Interviewer: Our target is a putative transcriptional regulator from Cyanobacteriota, possibly just one domain of it, and the starting design is an 87-residue minibinder.

Target: MLANTSEPLLIGKVQKLSGVPIRTIRYYETLGIIKPLGRTESGYRKFSQDILARLSFIKRAQKLGLSLQEIGSILQVYDDGEAPCDQIHYQLENKILEIEKQIQNLQVLQNELKELLLGWKSVSNKPSNMICPNIQKN

Starting design: GDELLQEVDDHFNLSNPALRRFRDLFEDHLDALRRAGSADELRAVYRRSARRLERLIRRYPAGFEPDDIRDMRRSLRVAYRRFLAAQ

Predicted complex (target, then binder):
Amino acid sequence: MLANTSEPLLIGKVQKLSGVPIRTIRYYETLGIIKPLGRTESGYRKFSQDILARLSFIKRAQKLGLSLQEIGSILQVYDDGEAPCDQIHYQLENKILEIEKQIQNLQVLQNELKELLLGWKSVSNKPSNMICPNIQKN
Amino acid sequence: GDELLQEVDDHFNLSNPALRRFRDLFEDHLDALRRAGSADELRAVYRRSARRLERLIRRYPAGFEPDDIRDMRRSLRVAYRRFLAAQ
Repeated sequence: MLANTSEPLLIGKVQKLSGVPIRTIRYYETLGIIKPLGRTESGYRKFSQDILARLSFIKRAQKLGLSLQEIGSILQVYDDGEAPCDQIHYQLENKILEIEKQIQNLQVLQNELKELLLGWKSVSNKPSNMICPNIQKN
Repeated sequence: GDELLQEVDDHFNLSNPALRRFRDLFEDHLDALRRAGSADELRAVYRRSARRLERLIRRYPAGFEPDDIRDMRRSLRVAYRRFLAAQ
């Protein structure tokens, strides 16, 4: 409601108010996750005041690890007039599971590196068939 | 006049010093267009401003994105055409 009665914003003002760089705003437009109202006579994009809340949501969702594709799906539900909260909840639960798996994988890698270094042997001559026996040996 | 300058202030990233130089150039452009008294004088103002813009772009080759360059050129032309139509 307030955005419908407010003057349109040009992209430089959107950057100033949102902190989102102009190049990023233009990129979001190419992805279809934001849309201008139209253009001025000079060809400058015009945005509704609602763009500020939309950009704030996008920044927050990215900080939580959601991809722009996931964010686009959420915004589509919102744009269709529905509350996206259950979709967001589901996607965040999945993100937590992904992160747990990544932590486990990184812990395995960390232990492998520690074991490799514990068994590390100095090689003073160039090996004939290997770049580094410490890494290439099974 | 002030409307067009306000649009430049709201469109371009004026944290960029090169674009602030364009803003000053555009303000001069508008002032010269206001003082022009004929279509021939308006055309001369536009040609002079366009030359100044091209020199600015060459002087700061890392200072402008391609989209900014397109928009700066259009801004000069739109202002000129608006004053011409008001003759």

How does the binder sit?

Designer: Mainly on its first and fourth helices. Helix 1 lies against the target's Leu10 and Tyr44 and makes backbone hydrogen bonds to its Gly12 and Lys13. Helix 4 runs past the target's Glu41 and Ser42, while acidic binder residues in and just before that helix pair with the target's Arg23 and Arg26. All structures and binding effects here are computed predictions rather than experimental measurements.

Interviewer: With that as the baseline, what does Ser75 to His do in the binder's helix 4?

Designer: The variant is far less likely to bind, by the model. Ser75 hydrogen-bonds to the target's Tyr44, and with histidine no reliable pose emerges. The ring is probably too bulky for that spot.

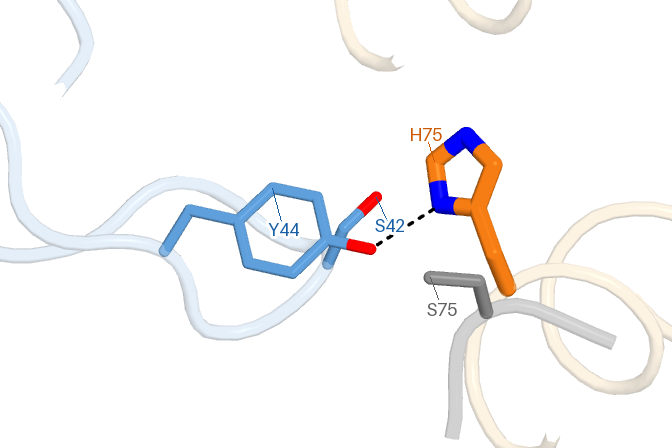
Ser75 to His near the target's Ser42 and Tyr44, with the old side chain gray, the new one orange and target residues blue. The close-ups each come from a single predicted structure, whose polar contacts are dashed; a bond that most other predictions lack is treated as absent in the text.

Interviewer: And Asp10 to Glu, His11 to Tyr and Asp71 to Ser together?

Designer: Far inferior by the score. In the baseline, Asp10 and His11 supply helix 1's backbone hydrogen bonds, and Asp71 forms a salt bridge with the target's Arg26. The variant has no trustworthy placement, and no single mutation can be blamed.

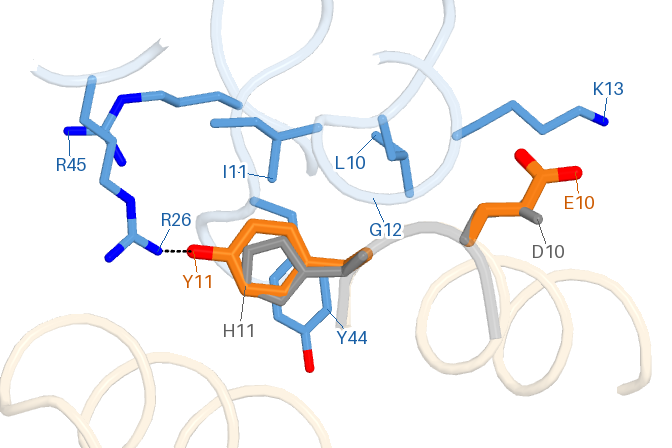
His11 to Tyr and Asp10 to Glu, with target residues including Leu10, Gly12, Lys13 and Tyr44.

Interviewer: What about Glu65 to Arg, in the loop before helix 4?

Designer: By the model, it is less likely to bind. Glu65 rests against the target's Arg23 and pairs with its charge, whereas arginine finds no lasting contact. The bridge from Asp71 to the target's Arg26 also goes. A positive side chain presumably suits this positive patch poorly.

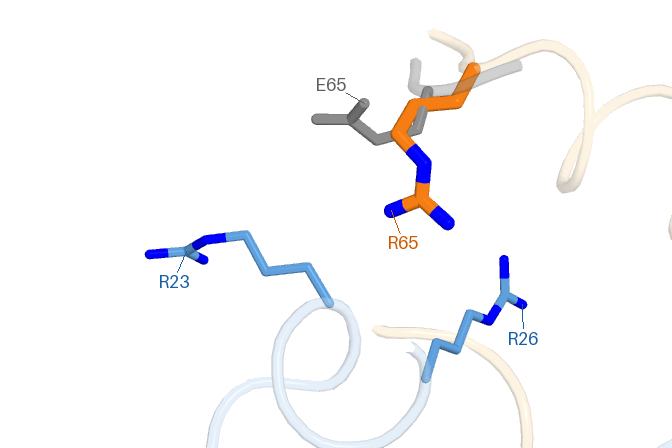
Glu65 to Arg, shown with the target's Arg23 and Arg26.

Interviewer: Suppose Glu65 to Ala comes with Arg74 to Lys and Val78 to Thr.

Designer: That variant is inferior by the score. In helix 4, Lys74 still touches the target's Ser42, and Thr78 keeps valine's contacts with Glu41 and Ser42. Alanine gives up the bridge to the target's Arg23, a plausible cost, though the mutations can't be separated.

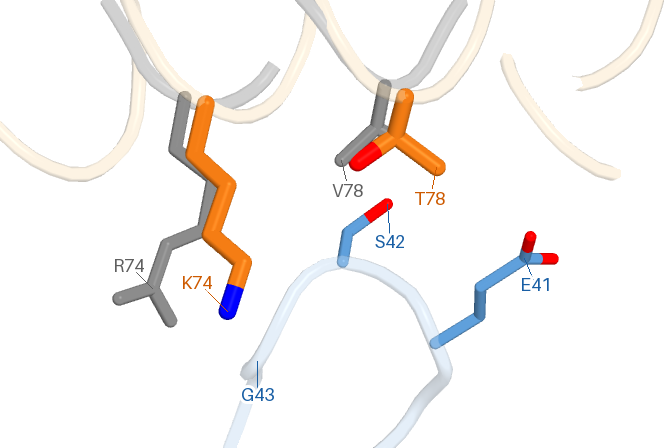
Val78 to Thr and Arg74 to Lys beside the target's Glu41, Ser42 and Gly43.

Interviewer: How does Glu7 to Val fare in helix 1?

Designer: The model makes it much less likely to bind. Glu7 lies against the target's Leu10, Thr40 and Tyr44, and valine leaves the pose uncertain. A short, branched side chain may lack the reach, and it also removes a negative charge.

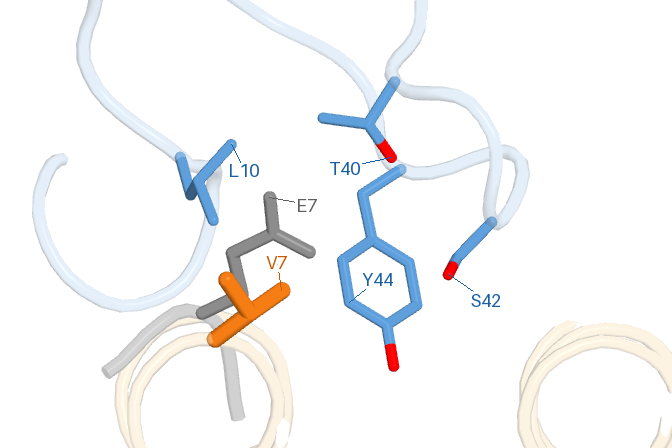
Glu7 to Val among the target's Leu10, Thr40, Ser42 and Tyr44.

Interviewer: What happens with Asp67 to Glu, in helix 4?

Designer: It is superior by the score and becomes the baseline. Aspartate packs against the target's Arg26 and forms a salt bridge with it. Glutamate does both and also bridges to the target's Arg45. Its extra methylene apparently lets one carboxylate serve both arginines, outweighing the loss of Asp71's bridge to Arg26.

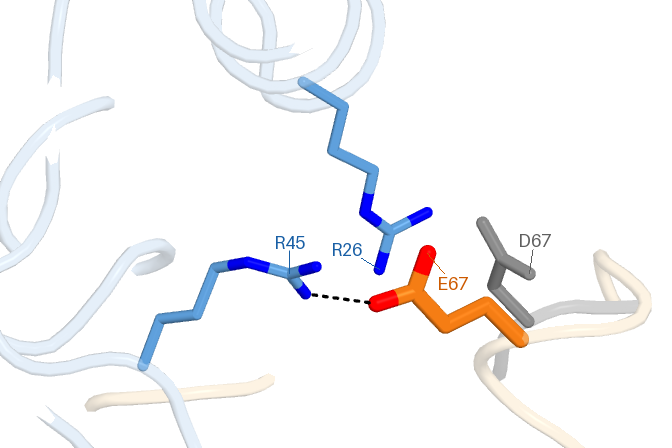
Asp67 to Glu with the target's Arg26 and Arg45.

Interviewer: On that baseline, what does Glu7 to Arg give?

Designer: A variant far inferior by the score. Arginine still lies against the target's Leu10 and Tyr44 but misses Thr40, and the binder's Arg70 ends up near the target's Arg39, positive facing positive. Taken with valine, this suggests that length alone is not enough and that the acidic group matters.

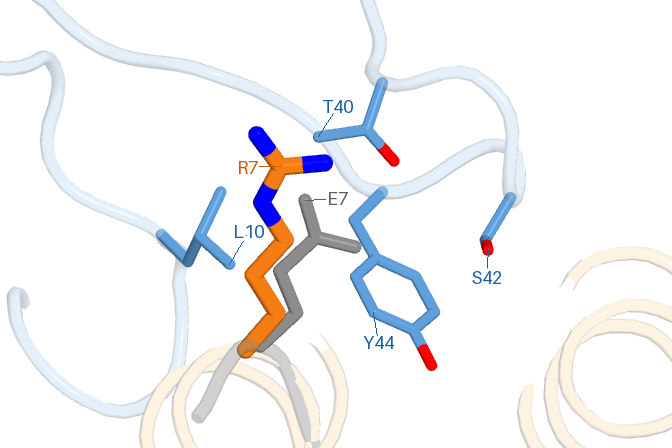
Glu7 to Arg, shown with the target's Leu10, Thr40, Ser42 and Tyr44.

Interviewer: Take Asp10 to His, Asn13 to Gly and Asp68 to Asn as a set.

Designer: Binding is far less likely, by the model, and no dependable pose appears. In the baseline, Asp10 sits against the target's Leu10, Asn13 hydrogen-bonds to its Gln15, and Asp68 pairs with its Arg26. The set removes two acids and a hydrogen-bonding side chain, any of which could matter.

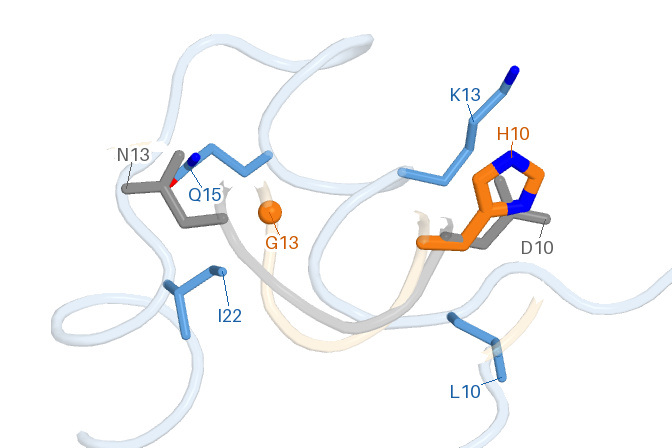
Asp10 to His and Asn13 to Gly near the target's Leu10, Lys13, Gln15 and Ile22.

Interviewer: What about His11 to Gln, in helix 1?

Designer: This one is more likely to bind, by the model, and it is carried forward. Glutamine keeps the backbone hydrogen bond to the target's Gly12 and the packing on Tyr44, but drops histidine's contacts with Leu10 and Ile11. Elsewhere, Asp71 regains the target's Arg26 and Glu7 leaves its Thr40. The contacts don't clearly explain the gain, though a flexible amide may fit more easily than a ring.

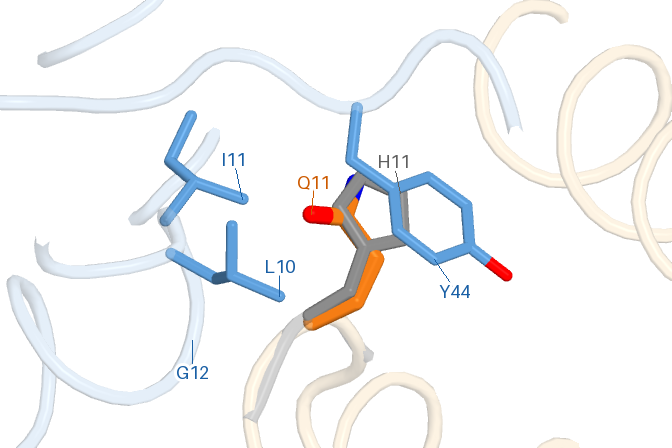
His11 to Gln with the target's Leu10, Ile11, Gly12 and Tyr44.

Interviewer: How does Arg82 to Thr, late in helix 4, compare?

Designer: By the score, it is inferior. Arg82 forms a salt bridge with the target's Glu41, while threonine, short and neutral, makes no consistent contact. Val78 loses touch with Glu41 too, so the bridge may help hold this end of the helix against the target's loop.

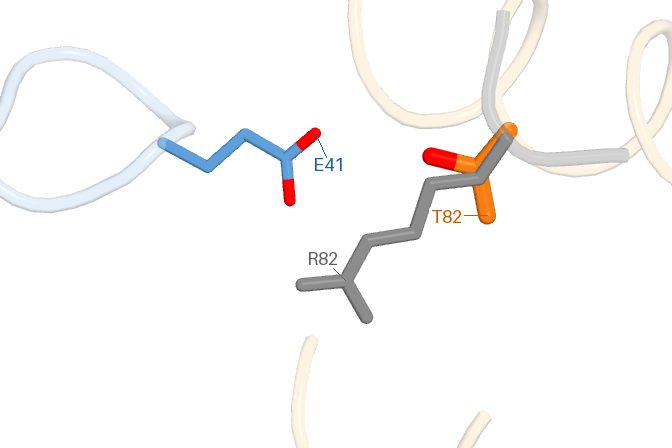
Arg82 to Thr opposite the target's Glu41.

Interviewer: And Glu67 to Asp?

Designer: The model rates it less likely to bind. Aspartate keeps the target's Arg26 but loses Arg45, and a regained bridge from Glu65 to the target's Arg23 does not make up the difference. This reversal supports the idea that glutamate's reach is what counts.

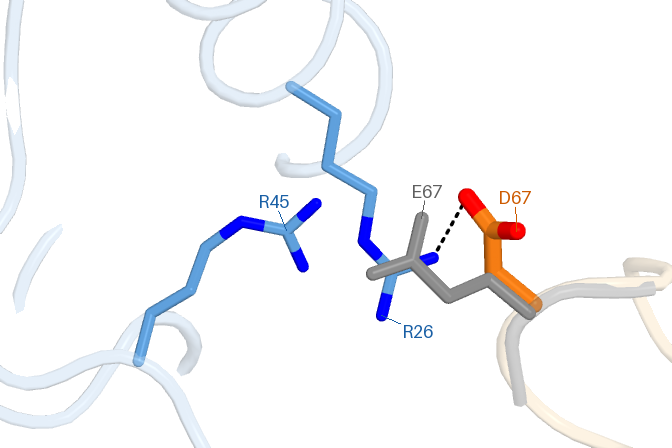
Glu67 to Asp beside the target's Arg26 and Arg45.

Interviewer: What does Arg82 to Glu do?

Designer: It is far inferior by the score. The salt bridge gives way to an acid close to the target's own Glu41, and Val78 again loses that residue. Threonine only removes the attraction, while glutamate adds repulsion, which probably explains the larger drop.

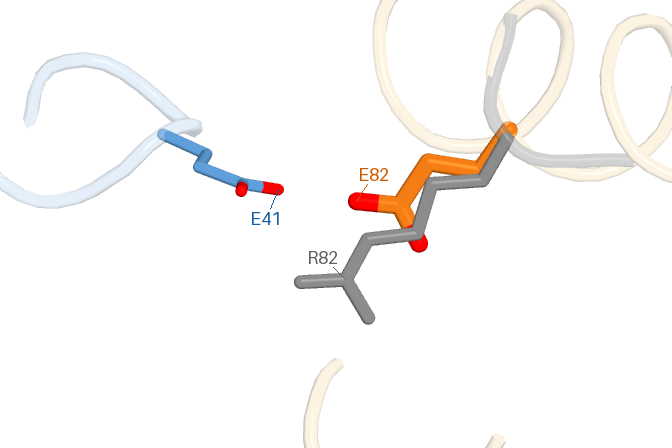
Arg82 to Glu, shown with the target's Glu41.

Interviewer: What of Phe12 to Lys, in the loop after helix 1?

Designer: That variant is much less likely to bind, by the model. Phe12 packs against the target's Tyr44, and with lysine the binder has no convincing placement. The mutation may disturb the loop's shape, or bring an unwelcome positive charge toward the target's Lys16.

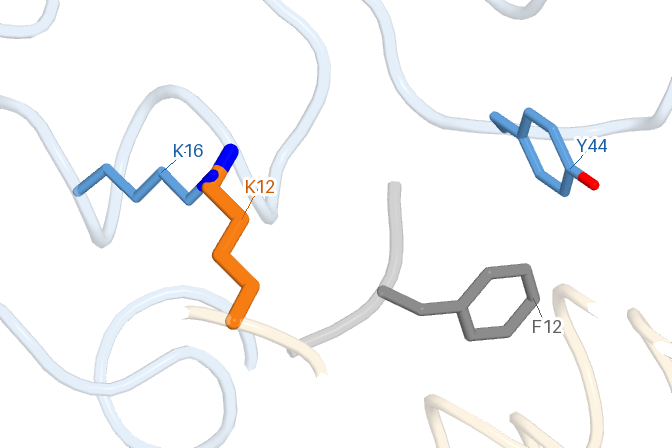
Phe12 to Lys, laid onto the earlier design's pose, with the target's Lys16 and Tyr44.

Interviewer: How about Asp10 to Asn alone?

Designer: Inferior by the score. Asparagine keeps the packing on the target's Leu10 and the backbone hydrogen bonds to Gly12 and Lys13, so the contacts don't account for it. Since the shape barely changes, I infer that the negative charge is useful near the target's Lys13.

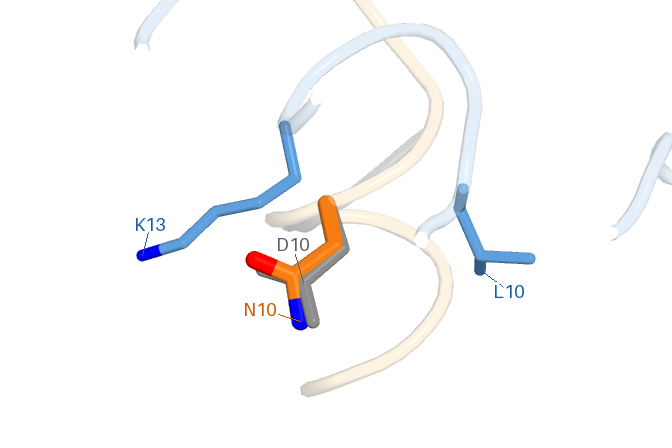
Asp10 to Asn next to the target's Leu10 and Lys13.

Interviewer: What comes of Gly1 to Ser, Asn13 to Asp and Ser75 to Ala together?

Designer: The variant is more likely to bind, by the model, and all three enter the baseline. Position 1 has no stable target contact either way. Asp13 keeps the hydrogen bond to the target's Gln15, and Ala75 only grazes Tyr44, giving up serine's hydrogen bond. Also lost are Phe12's packing on the target's Tyr44, Asp71's bridge to Arg26 and Val78's contact with Glu41. Extra negative charge might help, but the contacts don't explain the gain and no mutation is isolated.

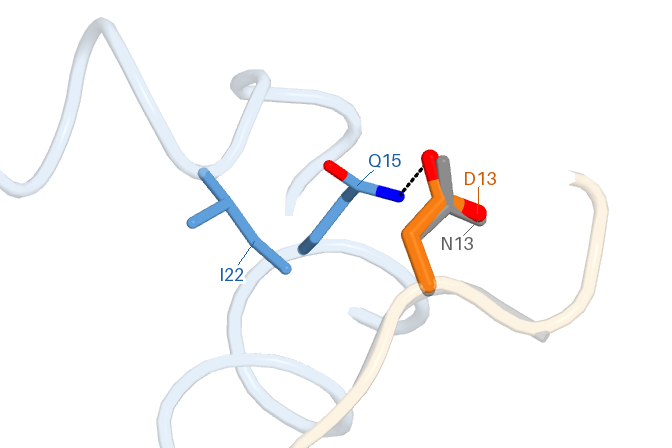
Asn13 to Asp with the target's Gln15 and Ile22.

Interviewer: And Asp10 to Leu, Phe12 to Tyr and Val78 to Glu?

Designer: By the score, that combination is far inferior. The binder's Leu10 keeps aspartate's contacts. Tyr12 packs against the target's Tyr44 and hydrogen-bonds to it, where phenylalanine only brushes it. Glu78 trades valine's packing on the target's Ser42 for glancing contact with Ser42 and Glu41. Losing the acid at 10 and adding one near Glu41 are both plausible costs, though neither is tested alone here.

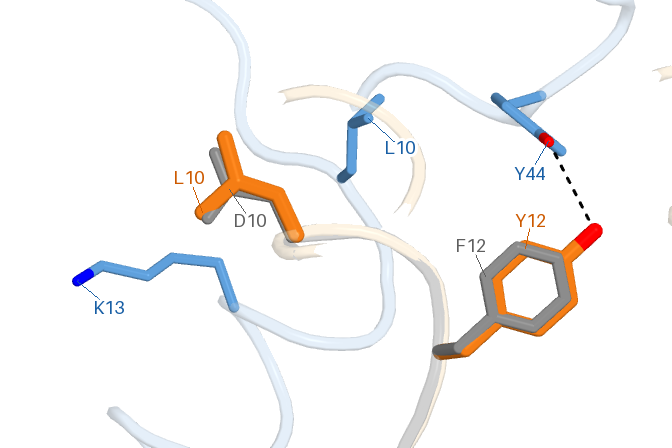
Asp10 to Leu and Phe12 to Tyr near the target's Leu10, Lys13 and Tyr44.

Interviewer: Which design comes out best overall?

Designer: The one carrying Gly1 to Ser, His11 to Gln, Asn13 to Asp, Asp67 to Glu and Ser75 to Ala. It is far superior to the start by the score, and its predicted interface is confident.

Final design: SDELLQEVDDQFDLSNPALRRFRDLFEDHLDALRRAGSADELRAVYRRSARRLERLIRRYPAGFEPEDIRDMRRALRVAYRRFLAAQ

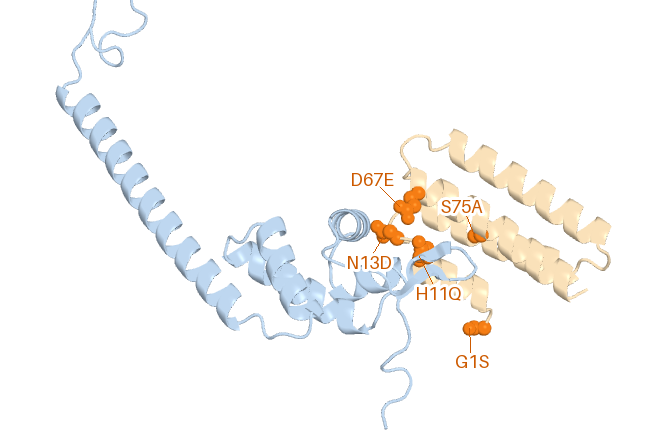
The whole final complex, with the target pale blue, the binder pale orange and side chains that differ from the start as orange spheres.

Interviewer: So what does this target want from a binder?

Designer: The predictions favor acids facing its positive residues. In the best design, the binder's Glu67 spans the target's Arg26 and Arg45, with Asp68 also bridging to Arg26. Further along helix 4 the preference flips, with Arg82 meeting the target's Glu41, while Arg74 and Val78 rest on its Ser42.

In helix 1, they favor Glu7, which packs against the target's Leu10 and Tyr44 and hydrogen-bonds to its Ser42. Asp10 and Gln11 supply the backbone hydrogen bonds, and Asp13, just beyond, reaches the target's Gln15. Binder position 75 seems to need a small side chain, though not necessarily a hydrogen bond.

They disfavor positive charge at binder positions 7, 12 and 65, valine at 7, losing the acid at 10, shortening Glu67, bulk at 75, and a short neutral or acidic side chain at 82.